Designing a minibinder against a putative pre-16S rRNA nuclease

A methionine sits midway along a largely hydrophobic loop of this target, a putative pre-16S rRNA nuclease from Verrucomicrobiota, with isoleucines and an aspartate before it and a proline just after. A 93-residue minibinder was varied against this site, each variant being made from the best design so far, the current lead. All structures and binding outcomes here were computed, with no measured affinities to back them.

Target sequence: MNYLGIDWGEKRIGLAFADEIGIAMPLQAAVAASKKERMRHIAEMITQRRAQELVVGYPLNMDGSIGFKAKEVDVFIEELEKRFRLPIHRVDERLSSHSVEQGLRGQKKKPTRQSGEIDSRAAALILQDFIEERSIRSGL

Starting binder: SEEARVLLDAIARYLRRLRELLQRRVAERRAGGEGDVEEDERLIEKVRAAERKLREVRAAFTREELERFLRHLEEVNAAYGALSEAVDQLRAL

Predicted starting complex, target first:
Amino acid sequence: MNYLGIDWGEKRIGLAFADEIGIAMPLQAAVAASKKERMRHIAEMITQRRAQELVVGYPLNMDGSIGFKAKEVDVFIEELEKRFRLPIHRVDERLSSHSVEQGLRGQKKKPTRQSGEIDSRAAALILQDFIEERSIRSGL
Amino acid sequence: SEEARVLLDAIARYLRRLRELLQRRVAERRAGGEGDVEEDERLIEKVRAAERKLREVRAAFTREELERFLRHLEEVNAAYGALSEAVDQLRAL
Repeated sequence: MNYLGIDWGEKRIGLAFADEIGIAMPLQAAVAASKKERMRHIAEMITQRRAQELVVGYPLNMDGSIGFKAKEVDVFIEELEKRFRLPIHRVDERLSSHSVEQGLRGQKKKPTRQSGEIDSRAAALILQDFIEERSIRSGL
Repeated sequence: SEEARVLLDAIARYLRRLRELLQRRVAERRAGGEGDVEEDERLIEKVRAAERKLREVRAAFTREELERFLRHLEEVNAAYGALSEAVDQLRAL
């Protein structure tokens, strides 16, 4: 099963990929200035990698309520549904490996975040959590 | 470079999981009396060689050692698409 992992942001979209071996790898983030060009980048990755399912980070508020960020992700997911007709999975970011890793390391404000590498690493952690959870349910 | 380290860590996990899956498949086929384990056994050896070279790259971390490692990976990569993306990203760094 080929998965594309997505960490959506208004300016940068982190991307990751996993094949049947089930290890998520970060991809080049979609950082083009326009929303249309960022979506075209995603479409190219879906085609090039033959992605079969999409996995999108879902930023719930810590109390589990749907906040402004999660509603923005829902709009993005609707666009993906219209364009690609692939299964799309939402992954709760509150207890993800990405969330835990940020808490342990703290946040550093560095210029390197502008190129989207941090966003694509977040997408890879989100995708890896999804794959591991699905594997546990299937392999038990 | 932190990006390179992240990619190398992911590649290490990929190679280990691939090797474990191939070893399990070989064991199952032998127990079931099926032939055709030779290709999997050859791939297991290529994966083990790549794992050994990866440890050398982590220890030295030079462009020359990295390029030699990436050539080993491409022998493994023929069957598996996720490694090709990691290889491309490492070469771009």

In the starting model, the binder's first helix lay along the target loop from Asp19 to Pro26. Its fourth helix and the loop leading into it reached target Phe17, Leu27 and Arg49.

The first substitution, Ala10Leu, enlarged a first-helix residue that rested against target Met25. It was predicted to boost binding and became the current lead. Leucine kept the same partner, while binder Ser84 lost its hydrogen bond to target Arg49. The larger side chain probably covered more of the methionine's nonpolar surface.

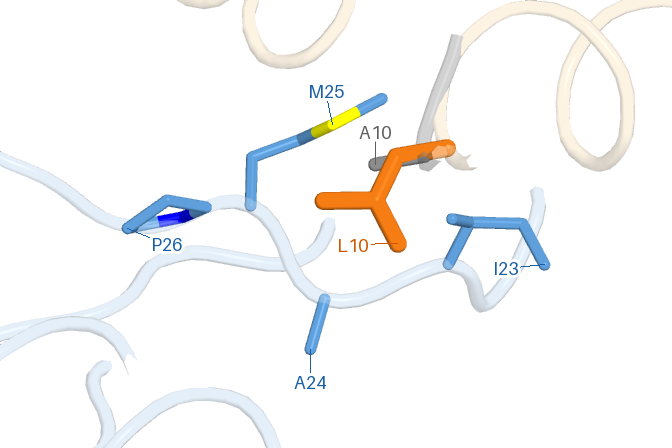
Ala10Leu beside target Met25 and Pro26, with the old side chain in gray, the new one in orange and target residues in blue. Here and below, any dashes link polar atoms that lie close in one sampled model; the text follows the consensus of the predictions, so the two can differ.

Arg17Tyr, Leu18Val and Gln89Glu came together. Binder Arg17 had lain across target Ile21 and Ile23, hydrogen bonded to the Gly22 backbone and paired with Glu132. Binder Leu18 had touched target Ile21, and Gln89, on the fourth helix, had hydrogen bonded to the backbone of target Pro26. The variant was expected to be a far weaker binder. It could not be placed reliably on the target, so the loss could not be traced to any one substitution.

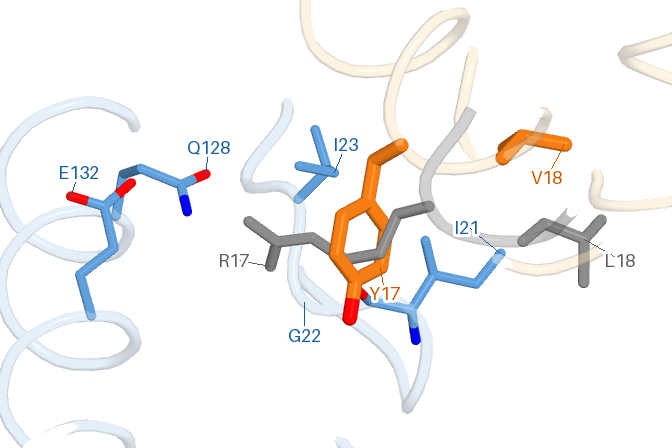
Arg17Tyr and Leu18Val near target Ile21, Gly22, Ile23 and Glu132.

Ala86Gln changed a fourth-helix residue that only grazed target Met25. This was predicted to diminish binding, and it was set aside. The glutamine leaned on Met25 and hydrogen bonded to the backbone of target Pro26, and binder Leu83 also reached Met25. However, binder Leu7, Arg17 and Gly81 lost their respective links to target Pro26, Glu132 and Arg49, which may have outweighed the gains.

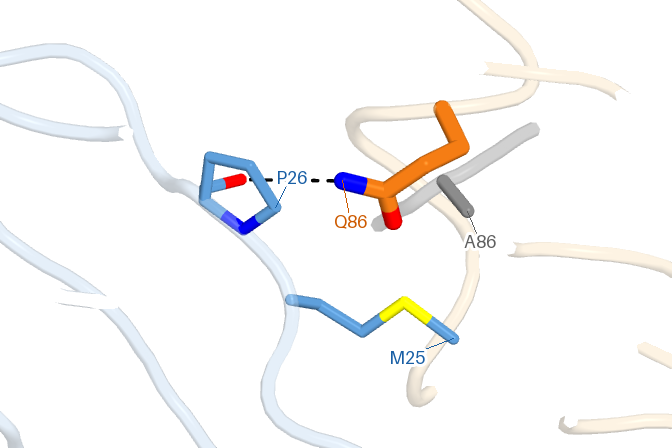
Ala86Gln with target Met25 and Pro26.

Arg17Tyr was then tried alone, replacing the arginine that spanned target Ile21, Gly22, Ile23 and Glu132. It was predicted to be severely damaging. Tyrosine retained only the Ile23 contact, and binder Tyr14 lost its hydrogen bond to target Asp19. Arginine likely suited this spot because its flexible stem could cover the isoleucines while its charged tip reached polar partners.

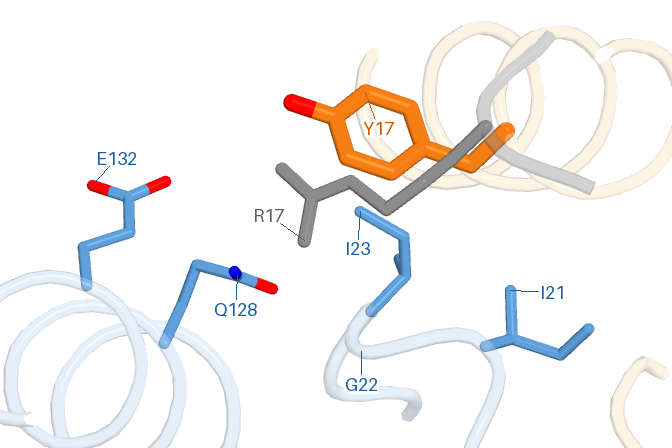
Arg17Tyr among target Ile21, Gly22, Ile23, Gln128 and Glu132.

Another variant combined Glu3Met, Ile11Thr and Tyr14Asp on the first helix. Glu3 had sat near the like-charged target Glu117, and Ile11 had brushed target Met25. Tyr14 had nestled among target Asp19, Ile21, Ile23 and Met25, hydrogen bonding to the aspartate. The combination was predicted to destabilize the complex greatly, and no dependable binding arrangement emerged. Putting a carboxylate beside Asp19 was a plausible cause, though it was not tested separately.

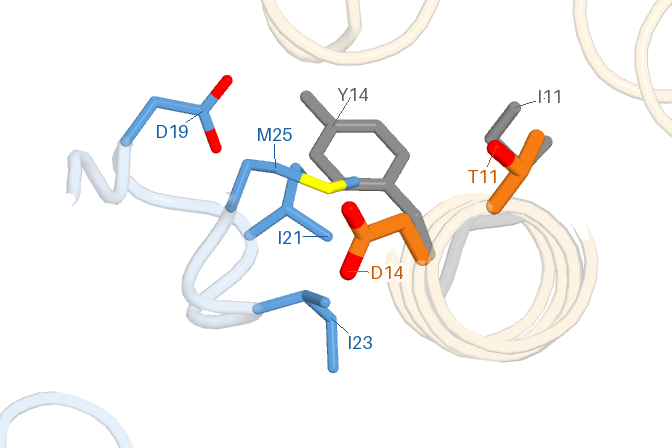
Tyr14Asp and Ile11Thr, laid onto the earlier design's pose, with target Asp19, Ile21, Ile23 and Met25.

Tyr14Thr exchanged the ring in that same niche for a small side chain that still carried a hydroxyl. The prediction was for sharply diminished binding, with the binder's placement left uncertain. Threonine was probably too short to fill the space or reach target Asp19.

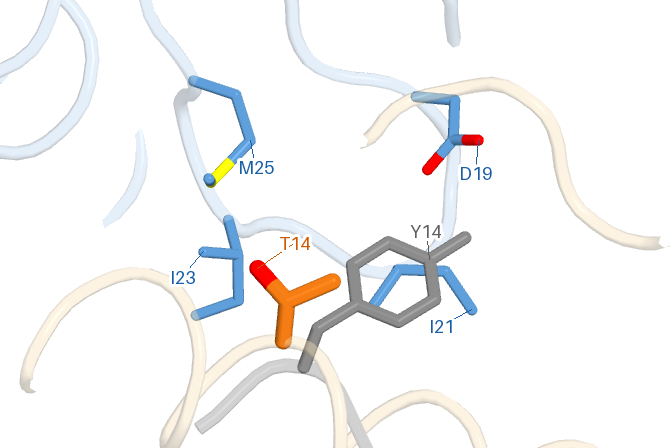
Tyr14Thr with target Asp19, Ile21, Ile23 and Met25.

Tyr14Leu offered the tyrosine's nonpolar partners, target Ile21, Ile23 and Met25, an aliphatic side chain. This variant too was expected to be a much weaker binder, and it yielded no trustworthy complex. Hydrophobicity alone apparently could not replace a flat ring tipped with a hydrogen bond donor.

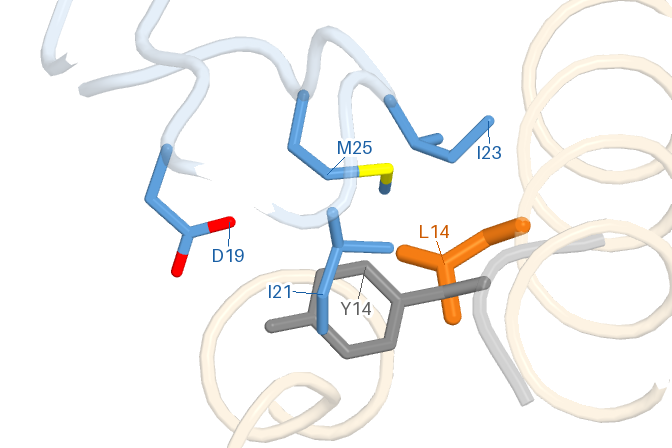
Tyr14Leu facing target Asp19, Ile21, Ile23 and Met25.

Gln89Val removed the amide that hydrogen bonded to the backbone of target Pro26. It was predicted to be tolerated, without displacing the current lead. Valine made no lasting target contact, while binder Glu85 gained a hydrogen bond to the backbone of target Gln28. The original bond seemed either dispensable or easily compensated.

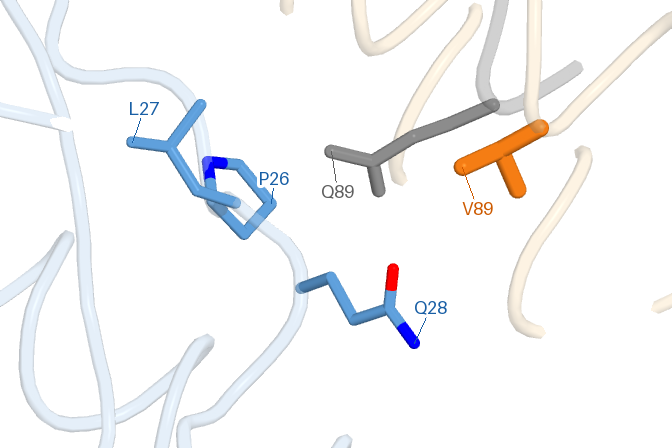
Gln89Val near target Pro26, Leu27 and Gln28.

Glu2Ala, Leu21Met and Ala82Leu followed. On the binder's first helix, Glu2 had made glancing contact with target Arg121, as had Leu21 with target Ile21. Ala82, in the binder loop, had rested on target Phe17. Together the substitutions were predicted to diminish binding. The new methionine met target Glu20 and Ile21, Ala2 had no steady partner, and Leu82 touched target Asp19 in place of Phe17. Nonpolar bulk beside a carboxylate may have been unfavorable, but its share of the loss was not isolated.

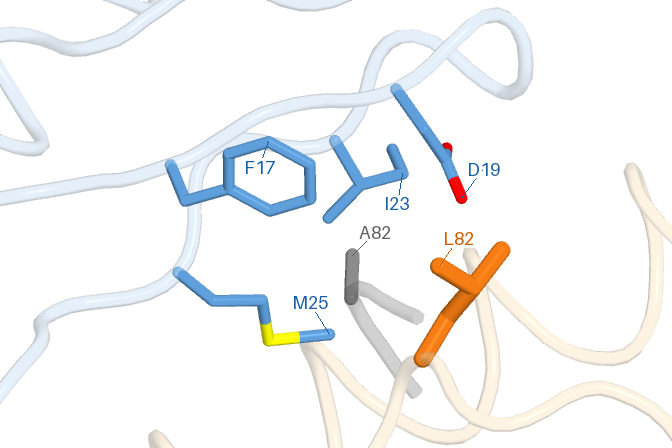
Ala82Leu with target Phe17, Asp19, Ile23 and Met25.

Leu83Met altered a fourth-helix residue that had no consistent contact with the target. It was predicted to stabilize the complex and joined Leu10 in the current lead. The methionine reached target Met25, binder Ser84 regained its hydrogen bond to target Arg49, and binder Glu85 settled against target Pro26 and Gln28, although binder Leu7 and Gln89 let go of Pro26. An unbranched, flexible side chain could presumably extend where leucine had fallen short.

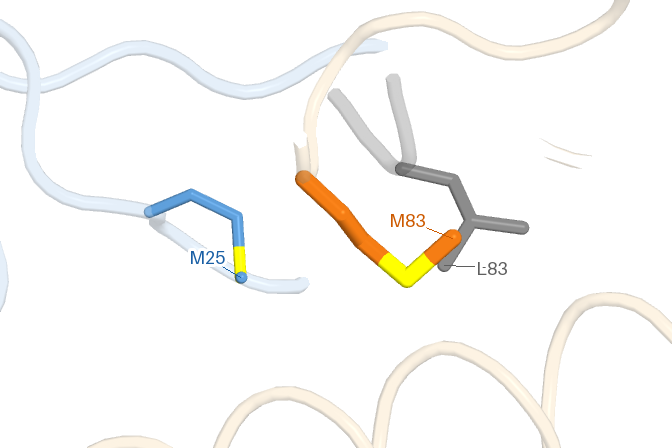
Leu83Met beside target Met25.

Gln89Met replaced a glutamine that now lay against target Glu117. Predicted binding was essentially unchanged, and the substitution was not kept. Methionine touched target Pro26 and Leu27, but binder Glu85 lost its packing nearby and binder Glu3 lost a salt bridge to target Arg121. The contacts appeared to have been traded with little net effect.

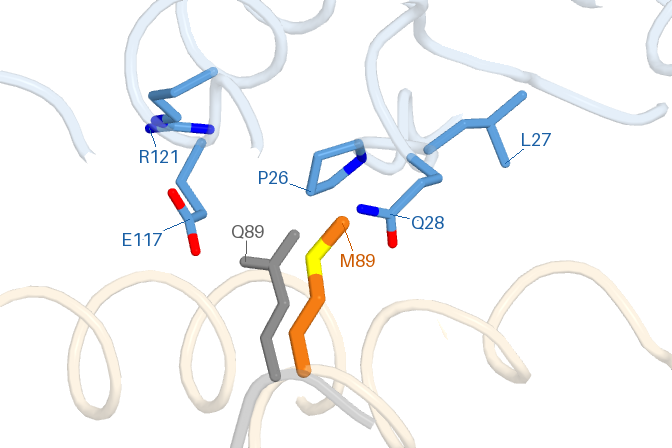
Gln89Met with target Pro26, Leu27, Gln28 and Glu117.

Ala82Glu put a charge on the small loop residue that touched target Phe17. This was predicted to be highly damaging. Glutamate kept that contact and even formed a salt bridge with target Arg49, but it also sat close to target Asp19. Binder Tyr14 lost its hold on Asp19, and binder Arg17 lost its bond to the target Gly22 backbone. Repulsion and crowding around the aspartate likely cost more than the salt bridge returned.

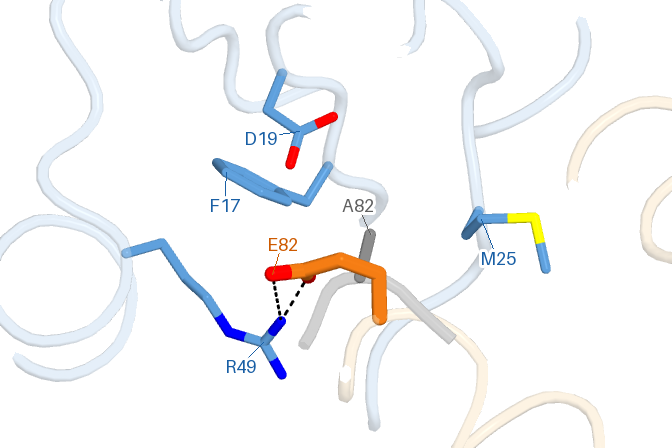
Ala82Glu among target Phe17, Asp19 and Arg49.

Leu10Ala restored the original residue where leucine had been covering target Met25. The revertant was expected to be a weaker binder, so leucine stayed. Alanine still touched Met25, which suggested that the extent of coverage mattered more than simply making contact.

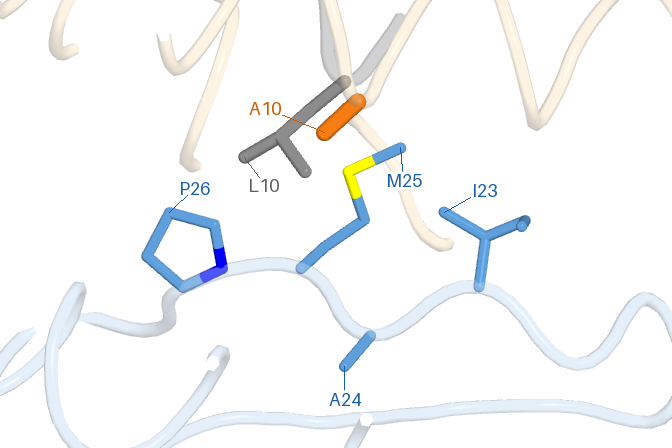
Leu10Ala beside target Ile23, Ala24, Met25 and Pro26.

Leu21Thr, Lys53Arg and Ala86Gln were introduced together. Binder Leu21 had skimmed target Glu20 and Ile21, Lys53 on the second helix had no steady target partner, and Ala86 had lightly touched target Met25 and Pro26. The set was predicted to be advantageous, and all three entered the current lead. Thr21 rested on target Ile21, Arg53 remained unengaged, and Gln86 lay against Met25 while hydrogen bonding to the Pro26 backbone. Binder Leu10 also reached Pro26, and the backbone bond made by binder Arg17 moved from target Gly22 to Ile21. Since Ala86Gln alone had fared worse earlier, Met83 or the accompanying substitutions may have made the difference, and no single change could be credited.

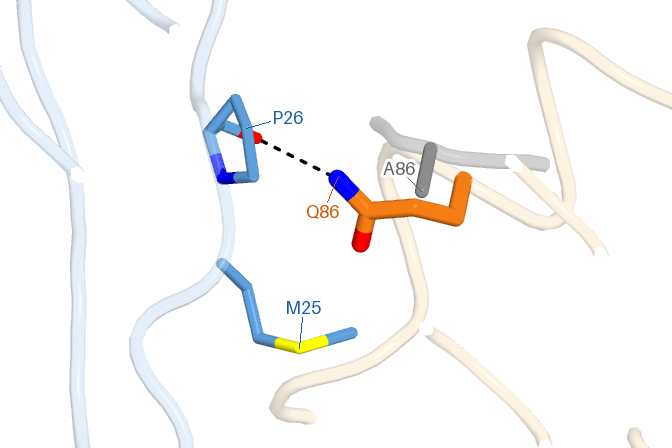
Ala86Gln alongside target Met25 and Pro26.

Glu3Leu, Arg17Glu and Leu18Met returned to the first helix. Glu3 had been near target Glu117, Arg17 had covered target Ile21 and Ile23 while bonding to the Ile21 backbone, and Leu18 had also touched Ile21. This variant was predicted to destabilize the complex severely, and it had no convincing docked position. The charge reversal was the likeliest culprit, since glutamate cannot donate a hydrogen bond to a backbone carbonyl, though the other substitutions may have contributed.

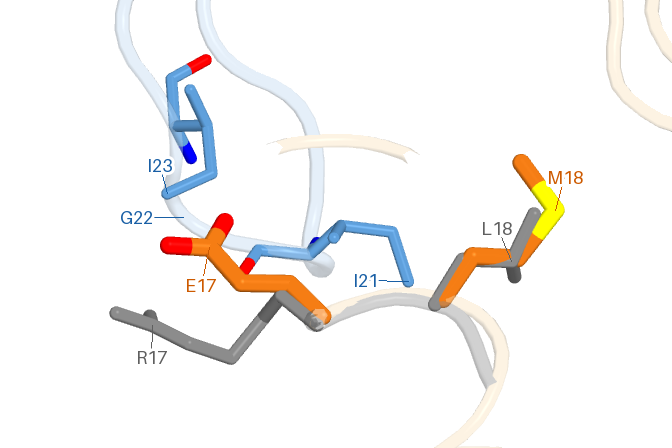
Arg17Glu and Leu18Met, laid onto the earlier design's pose, with target Ile21, Gly22 and Ile23.

Gln86Leu replaced the side chain that touched target Met25 and bonded to the Pro26 backbone. It was predicted to diminish binding. Leucine preserved the Met25 contact but lacked the hydrogen bond, suggesting that the amide was useful in this background.

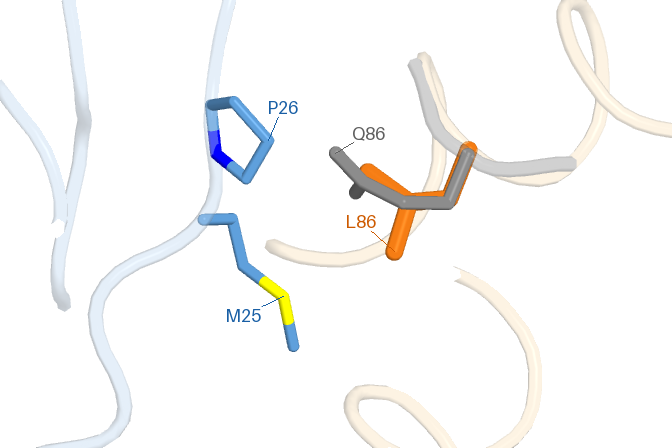
Gln86Leu with target Met25 and Pro26.

Gln86Leu was next combined with Leu10Tyr and Tyr80Phe. Binder Gln86 and Leu10 had both contacted target Met25 and Pro26, while Tyr80, in the binder loop, had leaned on target Ile21. The result was expected to be a weaker binder than the current lead. Tyr10 extended to target Ala124, Leu86 packed without a hydrogen bond, and Phe80 had no stable contact. Because Gln86Leu had been unfavorable alone, the effects of the other two remained unclear.

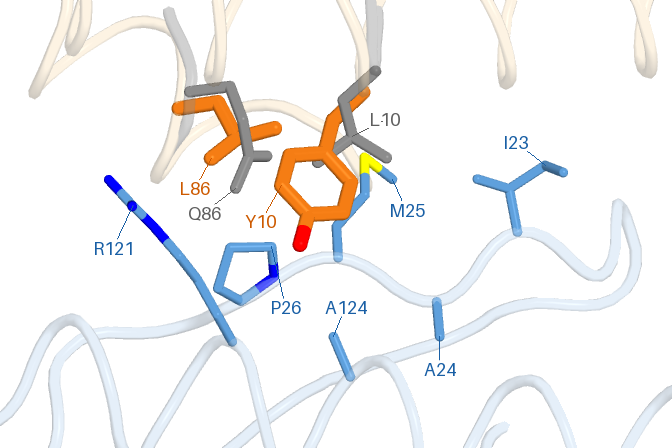
Leu10Tyr and Gln86Leu near target Met25, Pro26 and Ala124.

Val6Trp placed a large ring at a first-helix position that had scarcely reached target Arg121. It was predicted to be tolerated but offered no advantage, and valine was retained. Tryptophan lay against target Pro26 and Arg121; the contacts did not explain why this added packing brought no gain.

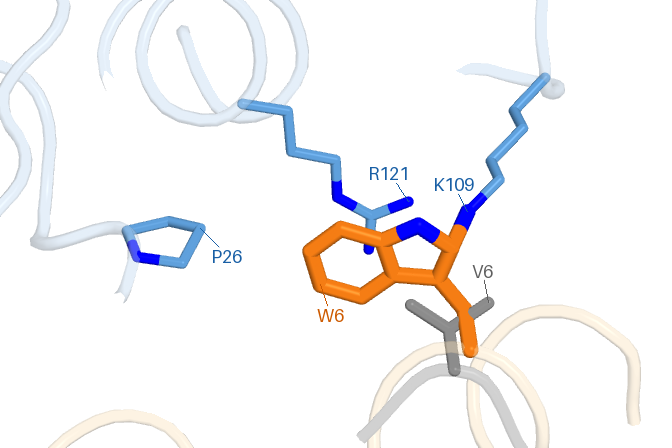
Val6Trp with target Pro26, Lys109 and Arg121.

Tyr14Phe removed just the hydroxyl that bonded to target Asp19, keeping the ring that had contacted target Ile21, Ile23 and Met25. Even this was predicted to diminish binding drastically, and the complex could no longer be modelled with confidence. Taken with the threonine and leucine variants, it implied that the position needed a hydroxyl held out at the full length of an aromatic ring.

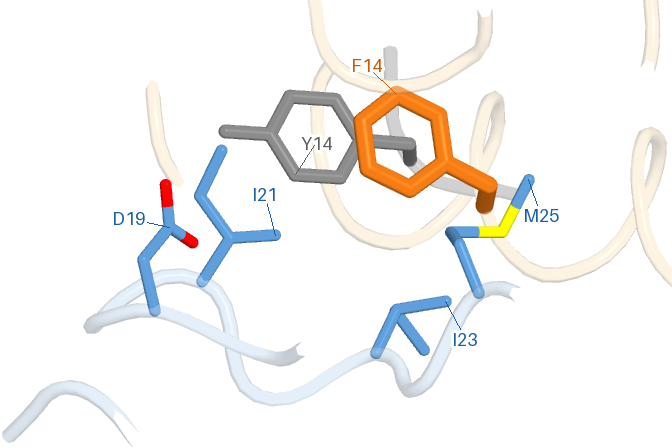
Tyr14Phe with target Asp19, Ile21, Ile23 and Met25.

The best design overall carried Ala10Leu, Leu21Thr, Lys53Arg, Leu83Met and Ala86Gln. It was expected to be a far stronger binder than the starting design, and its interface was modelled with confidence.

Final binder: SEEARVLLDLIARYLRRLRETLQRRVAERRAGGEGDVEEDERLIEKVRAAERRLREVRAAFTREELERFLRHLEEVNAAYGAMSEQVDQLRAL

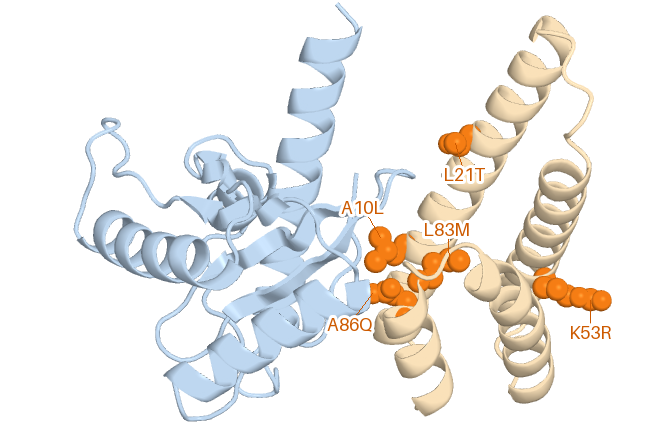
The whole final complex, with the target in pale blue, the binder in pale orange and side chains that differ from the start as orange spheres.

The predictions favored a binder that covered the target's hydrophobic loop while satisfying its polar groups. Binder Tyr14 appeared central, with its ring among target Ile21, Ile23 and Met25 and its hydroxyl on Asp19. Binder Arg17 supplied a long stem over the isoleucines and a donor for the loop backbone. Around target Met25, the preferred binder residues were leucine at position 10, methionine at 83 and, in the final background, a glutamine at 86 able to bond to the target Pro26 backbone.

The predictions argued against replacing binder Tyr14, even with phenylalanine, or exchanging Arg17 for tyrosine or probably an acid. Binder position 82 seemed best left small and uncharged between target Phe17 and Asp19. Extra hydrophobic contact at binder positions 6 and 89 brought no predicted benefit, and a new salt bridge did not make up for disturbing the tyrosine's hold on the target aspartate.